Mutations in an antibody Fv directed at a bacterial DUF4287 protein

The target is a bacterial DUF4287 domain-containing protein, possibly a single domain of it. The site is mostly helical, with exposed tryptophans flanked by polar and basic side chains. All structures and binding effects described here are computed predictions, not laboratory measurements.

Target sequence: MKVARNLSDETIKNKTGKSTDEWNKIIEDFGSKNHTEIAKFLREKHKVNPWWAQIITNRYEWARGLRKI

Starting Fv: VH: DVQLKQSGSSLVQPSQSLSVTCTVSGFSLTDYFVHWVRQSPGKGLEWLGVIDDDGITFYNAAFISRLSITKDNSKSQVFFKMNSLQARDTAIYYCARDSGDYYTDQPMAYWGQGTSVTVSS VL: DIQVTQTPSSLSASLGGKVTITCKTSQDVYGYLAWYQHKPGKGPRLLIHYSSTLEPGIPSRFSGSGSGRDYSFSISNLEPEDIATYYCLQYDPPLTFGGGTKLEIK

The two are predicted to dock like this:
């Protein structure tokens, strides 16, 4: 697991309305691997607060091996 | 007039807790995030955590076991608490405001005056 | 967690000269890198955000550049008030400061 360890899935769901797995599926269905496009999609189409849109995007990128240690 | 005013300097004994209050004016805590950052003599600046507009917190992983940030929106106050202080925790502690929207805005541009904390034996 | 390596840890330079400080991140931060000036007795001052965007009121002798994992900050025409410690901040959440660069002017 390469996501920030101090964020629980309950925290993500309470703040954004969806779990990490739900967001990852939504992003996968959107079909982009571009960080800026994904964050914009979350902000504009799903009304996610910009800070949390970046966090969700970062978690998706870790889950798909798009980020490195 | 955006302003963040912090409670005064503290002398803390080892293993005791630190509490710092950041009182804000010129903006509402329901519209902005407040971060906590410290500057230690040997280590420079370290980001400790943030409380968002809704009161949700996100902490630096190194501090999560002993750090608590809370707020009272009606009093315009943010409360920082850190437990189990040791000598290495001697630092100046700052609160800072940003919008959390780094797509359109800059990070932490407005800072408190700092609270000097000394951990003595 | 994103690691940030800032070099050098200290600098000594002459008035009117130029210095360059670098920050390397452990992964791409997509330009979300800022530069702060910190003087004793004051809160940190934001100079540059998003790699190269100069804050209002900051002289143009301060500049920043970079992308990906490699970022640079320069001060030209050094003045006595530039004596400070300078930090980069990676702010693609979570936030990570560089180790700082103490600047002295001889």
């Amino acid at each position: 697991m390469k996501v920030a360890r101090n964020l629980s899935d309950e925290t993500i769901k309470n703040k954004t309305g969806k779990s990490t797995d739900e967001w990852n599926k939504i992003i996968e269905d959107f079909g982009s691997k571009n960080h800026t496009e994904i964050a914009k999609f979350l902000r504009e189409k799903h009304k996610v607060n910009p800070w949390w849109a970046q966090i969700i995007t970062n978690r998706y990128e870790w889950a798909r091996g798009l980020r490195k240690i | 007039d955006v302003q963040l005013k912090q409670s005064g300097s503290s002398l803390v004994q080892p293993s005791q807790s630190l509490s710092v209050t950041c009182t804000v004016s010129g903006f509402s805590l329901t519209d902005y995030f407040v971060h906590w950052v410290r500057q230690s003599p040997g280590k420079g600046l370290e980001w400790l955590g943030v409380i968002d507009d809704d009161g949700i917190t996100f902490y630096n992983a190194a501090f999560i076991s002993r750090l608590s940030i809370t707020k009272d929106n009606s009093k315009s106050q943010v409360f920082f608490k850190m437990n189990s202080l040791q000598a290495r925790d001697t630092a100046i502690y700052y609160c800072a405001r940003d919008s959390g929207d780094y797509y359109t805005d800059q990070p932490m541009a407005y800072w408190g005056q700092g609270t000097s904390v000394t951990v003595s034996s | 967690d994103i690691q940030v390596t800032q070099t050098p840890s200290s600098l000594s330079a002459s008035l009117g000269g130029k210095v360059t400080i670098t920050c390397k991140t452990s992964q791409d931060v997509y330009g979300y890198l800022a530069w702060y000036q910190h003087k004793p007795g004051k809160g940190p001052r934001l100079l540059i955000h998003y790699s190269s965007t100069l804050e209002p009121g900051i002289p143009s002798r301060f500049s920043g550049s970079g992308s990906g994992r490699d970022y640079s900050f320069s001060i030209s025409n050094l003045e006595p008030e530039d004596i400070a410690t300078y930090y980069c901040l990676q702010y693609d959440p979570p936030l990570t400061f560089g180790g700082g660069t103490k600047l002295e002017i001889k």

Numbering runs sequentially along each chain and follows no antibody scheme. Binder residues are labelled VH or VL, and unlabelled residues belong to the target. Initially, both binder chains surround W51, while VH D52, D53 and D54 form salt bridges with K15. Each step is compared with the reference, the best design so far.

Step 1, VH D54G, removes one of the CDR-H2 aspartates paired with K15. It is predicted to be damaging, and no reliable binding pose emerges. Losing the charge, or loosening the loop with glycine, may be responsible.

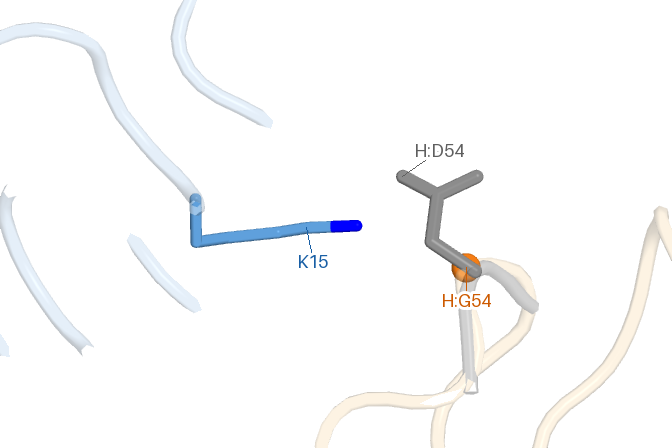
VH D54G near K15, overlaid on the reference pose, with the old side chain gray, the new one orange and target residues blue. Throughout, dashed lines are the polar contacts of just the one model drawn; some don't hold up in repeat predictions, and the text doesn't count them.

Step 2 combines VH D52T+Y103K+Q106G. VH D52 pairs with K15 and hydrogen-bonds to W52, VH Y103 grazes T36, and VH Q106 has no lasting contact. The set is predicted to destabilize the complex, and the placement of the Fv becomes uncertain. Loss of the aspartate is a plausible cause, but is not isolated.

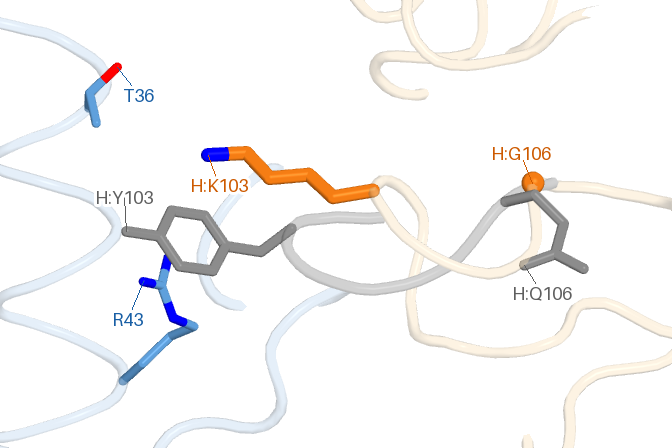
VH Y103K+Q106G overlaid on the reference pose, with T36 and R43.

Step 3, VH Y103F, takes only the hydroxyl from the CDR-H3 tyrosine that grazes T36. This is predicted to be damaging and gives no dependable pose. So marginal a contact does not explain the result.

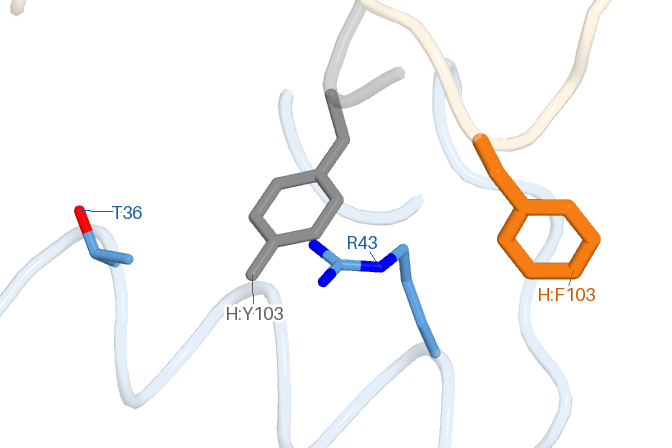
VH Y103F overlaid on the reference pose, with T36 and R43.

In step 4, VH Y102W enlarges a CDR-H3 ring that rests against W51. The complex is predicted to be destabilized, with the binding geometry unresolved. The indole may be too large for the space.

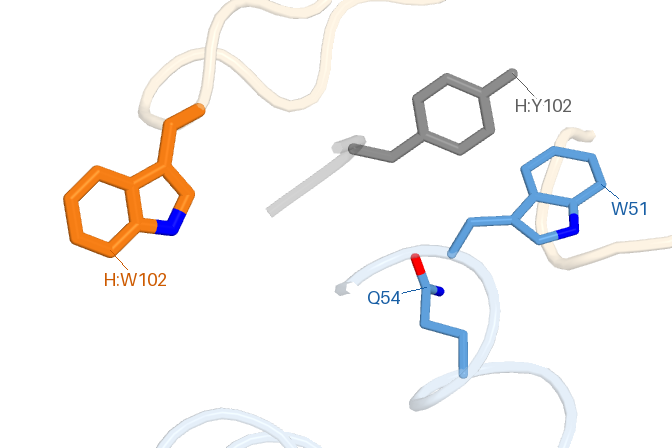
VH Y102W overlaid on the reference pose, with W51 and Q54.

Step 5, VH I56W, replaces an isoleucine lying against K15 and W52. It is predicted to be damaging, again without a trustworthy pose. Tryptophan may crowd the neighbouring salt bridges.

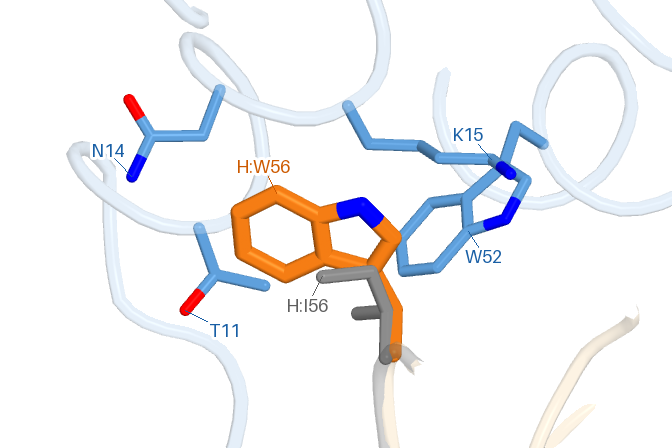
VH I56W overlaid on the reference pose, with T11, N14, K15 and W52.

Step 6, VL D92N, neutralizes a CDR-L3 aspartate that hydrogen-bonds to Q54 and N58 and forms a salt bridge with R67. The mutation is predicted to be advantageous and enters the reference. Asparagine hydrogen-bonds to all three residues, so the charge appears dispensable. An amide, which both donates and accepts hydrogen bonds, may better suit the amides of Q54 and N58.

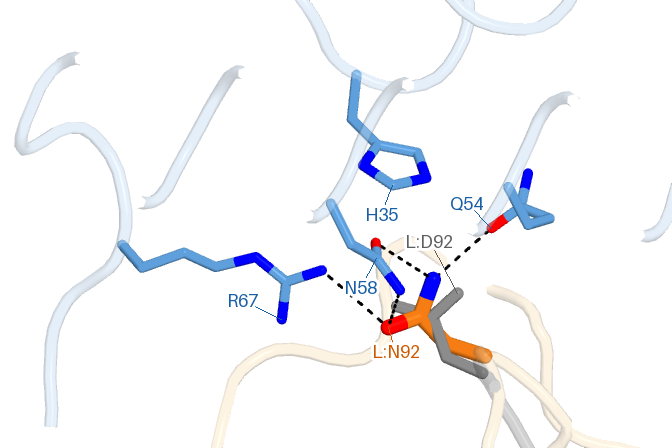
VL D92N with H35, Q54, N58 and R67.

Step 7, VH D105Y, replaces a CDR-H3 aspartate salt-bridged to R43. It is predicted to stabilize the complex greatly and is carried forward. The tyrosine lies against P50, W51 and Q54, and burying this surface probably outweighs the lost ion pair. Elsewhere, VL Q27 gains packing and a backbone hydrogen bond with K68, while a few contacts lapse, including the bond from VL N92 to R67.

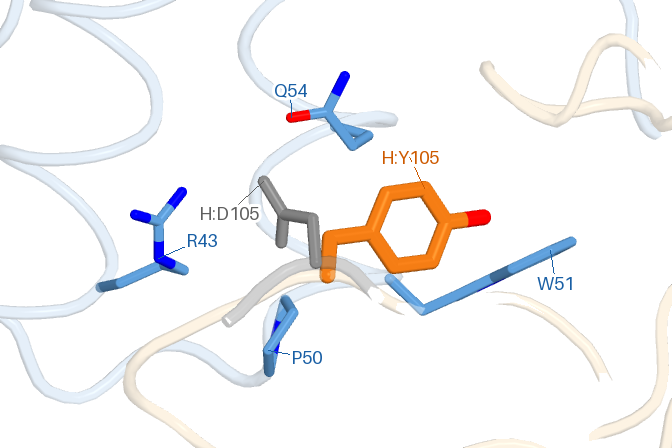
VH D105Y with R43, P50, W51 and Q54.

Step 8, VL Y30K, changes a CDR-L1 tyrosine that contacts H35 and hydrogen-bonds to E61. The predicted effect is damaging. Lysine still reaches H35 but loses the E61 bond and sits close to R67, where charge repulsion is likely. VL Q27 also lets go of K68.

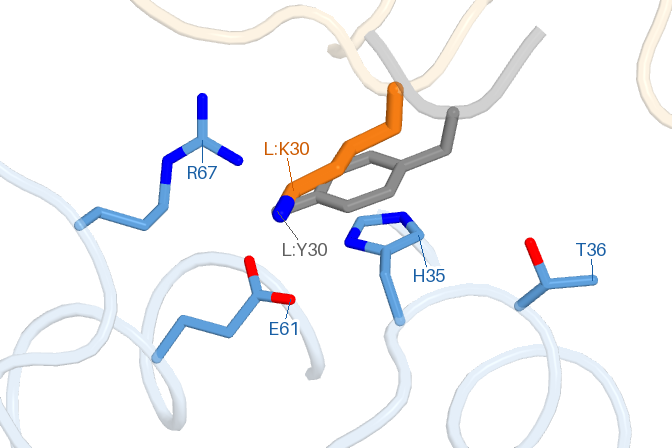
VL Y30K with H35, T36, E61 and R67.

Step 9, VL Y32A, truncates a tyrosine that both covers and hydrogen-bonds to Q54. This is predicted to be severely damaging, and the Fv cannot be placed with confidence. Alanine probably leaves a gap beside Q54.

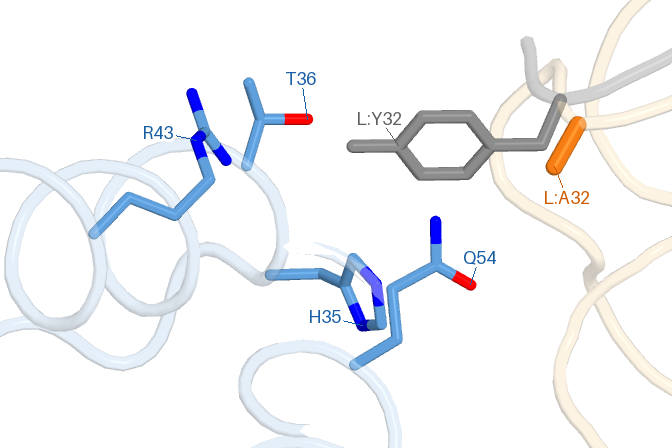
VL Y32A with H35, T36, R43 and Q54.

In step 10, VL N92I removes the amide bonded to Q54 and N58. It is predicted to destabilize the complex. Isoleucine only brushes H35 and Q54, and the backbone bond from VL P93 to N58 disappears. VL Q27 and Y30 gain bonds to R67, but these apparently do not compensate.

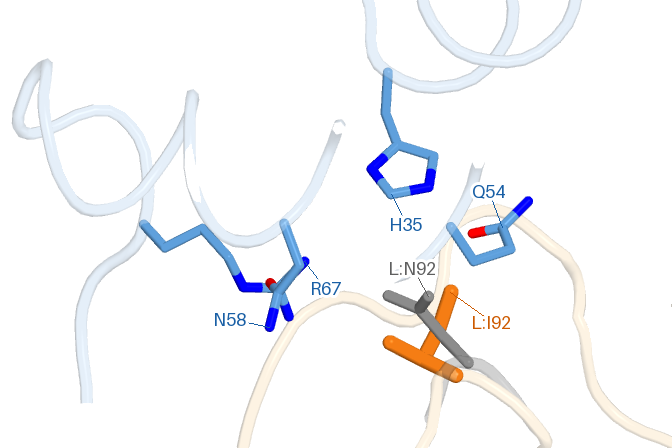
VL N92I with H35, Q54, N58 and R67.

Step 11 combines VH Y102D+T104S+Y105D. In this reference, VH Y102 and T104 make only glancing contacts around R43 and P50, whereas VH Y105 covers P50, W51 and Q54. The combination is predicted to be damaging. VH D102 has no stable partner, VH S104 grazes P50, and VH D105 restores the R43 salt bridge. Given step 7, the missing ring at VH 105 probably contributes.

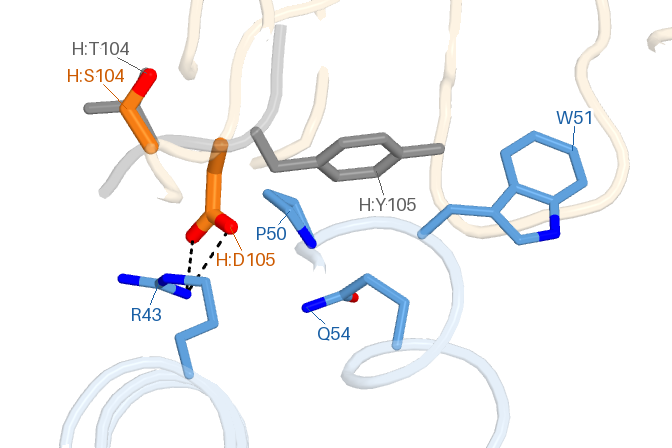
VH Y105D+T104S with R43, P50, W51 and Q54.

Step 12 joins VH F58L with VL P93I+P94V. VH F58 contacts L7, W51 and W52. VL P93 contacts W51, Q54 and I55 and bonds to N58 through its backbone, while VL P94 has no steady partner. Together the mutations are predicted to destabilize the complex. VH L58 keeps L7 and W51 and, like VL V94, reaches V3, while VL I93 turns to M1, N58 and R67. VH H35 and W47 also lose W51, suggesting that peripheral contacts poorly replace central ones.

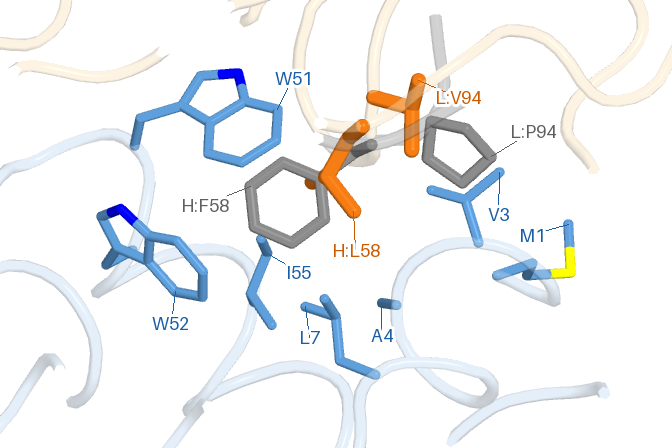
VH F58L and VL P94V with M1, V3, A4, L7, W51, W52 and I55.

Step 13, VH D52Y, replaces the aspartate that links K15 and W52. It is predicted to be strongly destabilizing. Tyrosine settles against W51 and W52, but the pose shifts and VH I56 loses both K15 and W52. The small acid likely holds CDR-H2 in register in a way that a ring cannot.

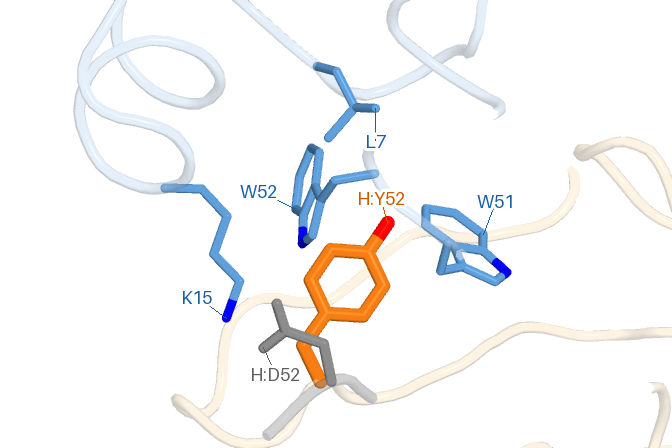
VH D52Y with L7, K15, W51 and W52.

Step 14 is VL Y32F+Y50R+P94N. VL Y32 engages Q54, VL Y50 in CDR-L2 brushes T36, and VL P94 has no regular contact. The set is predicted to be highly damaging. VL F32 lies against T36 and Q54 without the hydrogen bond, VL N94 grazes W51, and VL R50 approaches R43. Repulsion between the arginines is a plausible factor, though it is not tested alone.

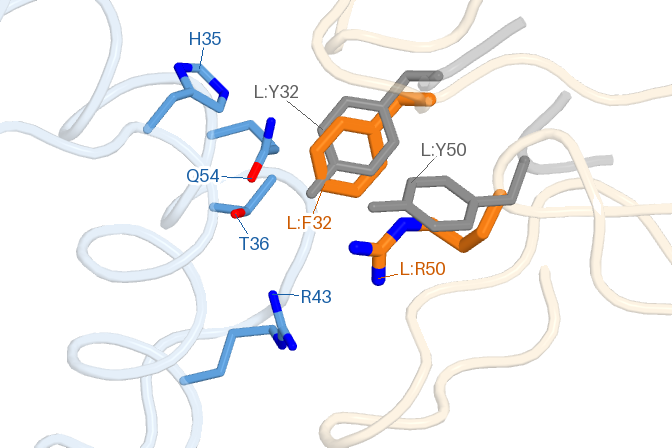
VL Y32F+Y50R with H35, T36, R43 and Q54.

Step 15, VL P94L, changes only that CDR-L3 proline, which has no steady target partner. It is predicted to be damaging. Leucine reaches V3 and W51, but VH Y105 loses W51. The proline may matter by shaping the loop, so added contacts need not help.

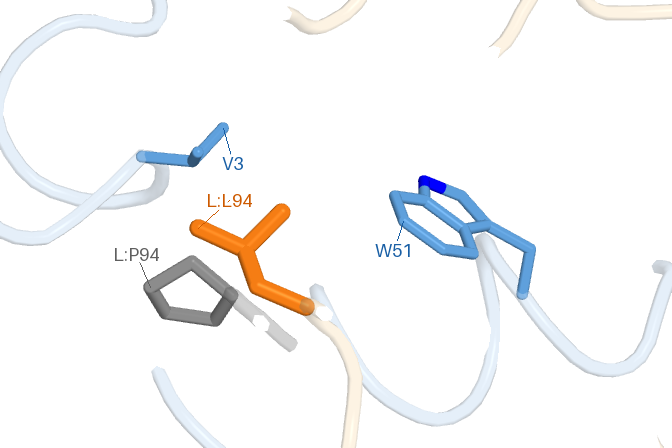
VL P94L with V3 and W51.

Step 16 joins VH I56S+T104D with VL N92L. VH I56 contacts T11, K15 and W52, VH T104 skims R43 and P50, and VL N92 bonds to Q54 and N58. The predicted destabilization is large. VH S56 hydrogen-bonds to K15, VH D104 only grazes R43, and VL L92 rests on Q54 without either bond. The VH D52 bond to W52 and the VH D53 salt bridge also vanish, so disruption in both chains probably adds up.

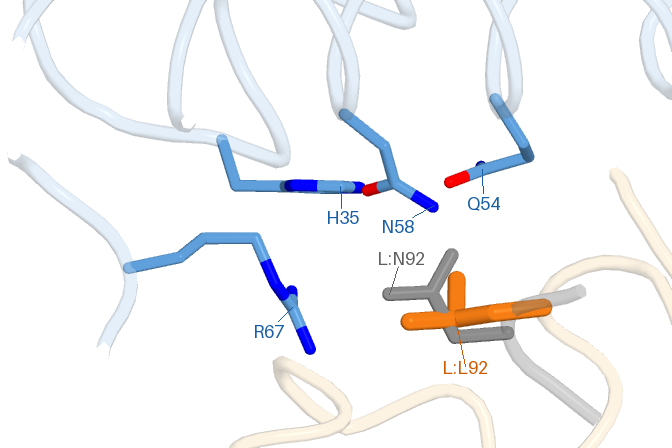
VL N92L with H35, Q54, N58 and R67.

Step 17, VH D52S+I56V+Y59H, alters the aspartate bound to K15 and W52, the isoleucine covering those residues and T11, and a tyrosine that brushes N6. It is predicted to be very damaging. VH S52 and H59 make no lasting contacts, and VH V56 retains only T11 and K15. Two links to W52 and one salt bridge are thus lost, which likely underlies the result.

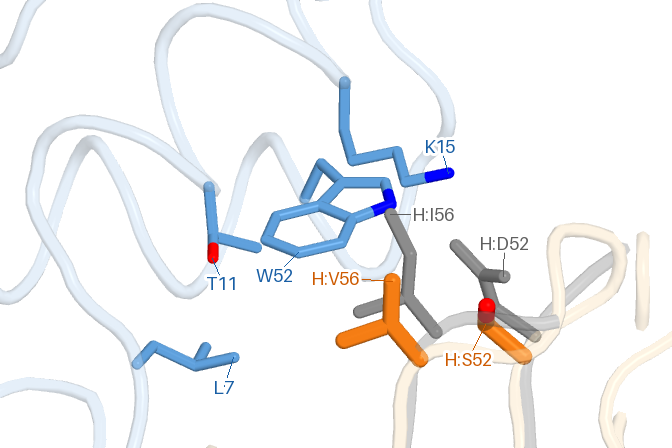
VH I56V+D52S with L7, T11, K15 and W52.

Step 18 joins VH Q106N with VL Y30H+Y32L. VH Q106 lacks a steady contact, VL Y30 engages H35 and E61, and VL Y32 engages Q54. The combination is predicted to be advantageous and becomes the reference. VL H30 keeps H35 and hydrogen-bonds to R67 in place of E61, VL L32 lightly touches H35 and Q54, and VH N106 remains unengaged. A largely neutral histidine may suit R67 better than lysine does, and leucine may fill space that alanine leaves empty. No single mutation can be credited.

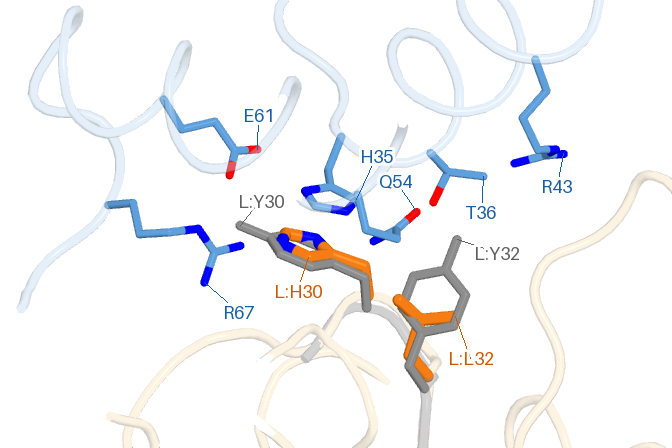
VL Y30H+Y32L with H35, T36, R43, Q54, E61 and R67.

The best design overall is that of step 18, carrying VH D105Y+Q106N and VL Y30H+Y32L+D92N. Its interface is modelled with confidence, and the complex is predicted to be much more stable than the starting one.

Final Fv: VH: DVQLKQSGSSLVQPSQSLSVTCTVSGFSLTDYFVHWVRQSPGKGLEWLGVIDDDGITFYNAAFISRLSITKDNSKSQVFFKMNSLQARDTAIYYCARDSGDYYTYNPMAYWGQGTSVTVSS VL: DIQVTQTPSSLSASLGGKVTITCKTSQDVHGLLAWYQHKPGKGPRLLIHYSSTLEPGIPSRFSGSGSGRDYSFSISNLEPEDIATYYCLQYNPPLTFGGGTKLEIK

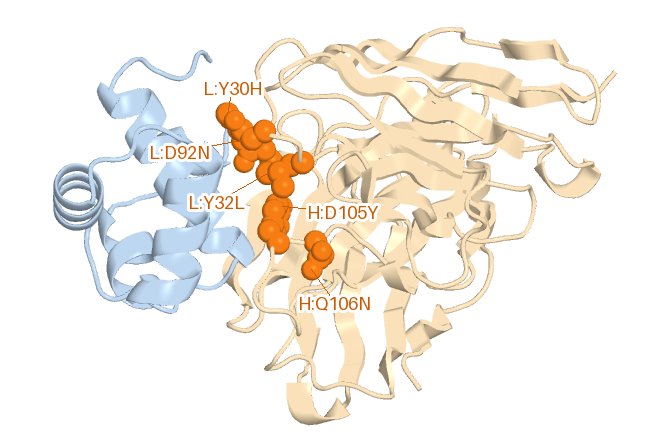
The final complex, with the target pale blue, the binder pale orange and side chains that differ from the start as orange spheres.

For this target, the predictions favor a hydrophobic enclosure of W51, built from VH F33, V50, F58 and Y105 and VL P93 and L95. The tyrosine at VH 105, which also covers P50 and Q54, gives the largest predicted gain. They favor acids at VH 52 to 54 around K15, with a medium-sized aliphatic residue at VH 56 reaching W52. Opposite Q54 and N58, a neutral amide at VL 92 is preferred. Histidine at VL 30 with leucine at VL 32 is supported only as part of a combination.

The predictions argue against positive charge near R67 and probably R43, tryptophan at VH 56 or 102, alanine at VL 32 and aliphatic residues at VL 92. They also discourage replacing VH Y103 or the CDR-L3 prolines, and trading contacts with W51 or W52 for new ones at the edge of the site.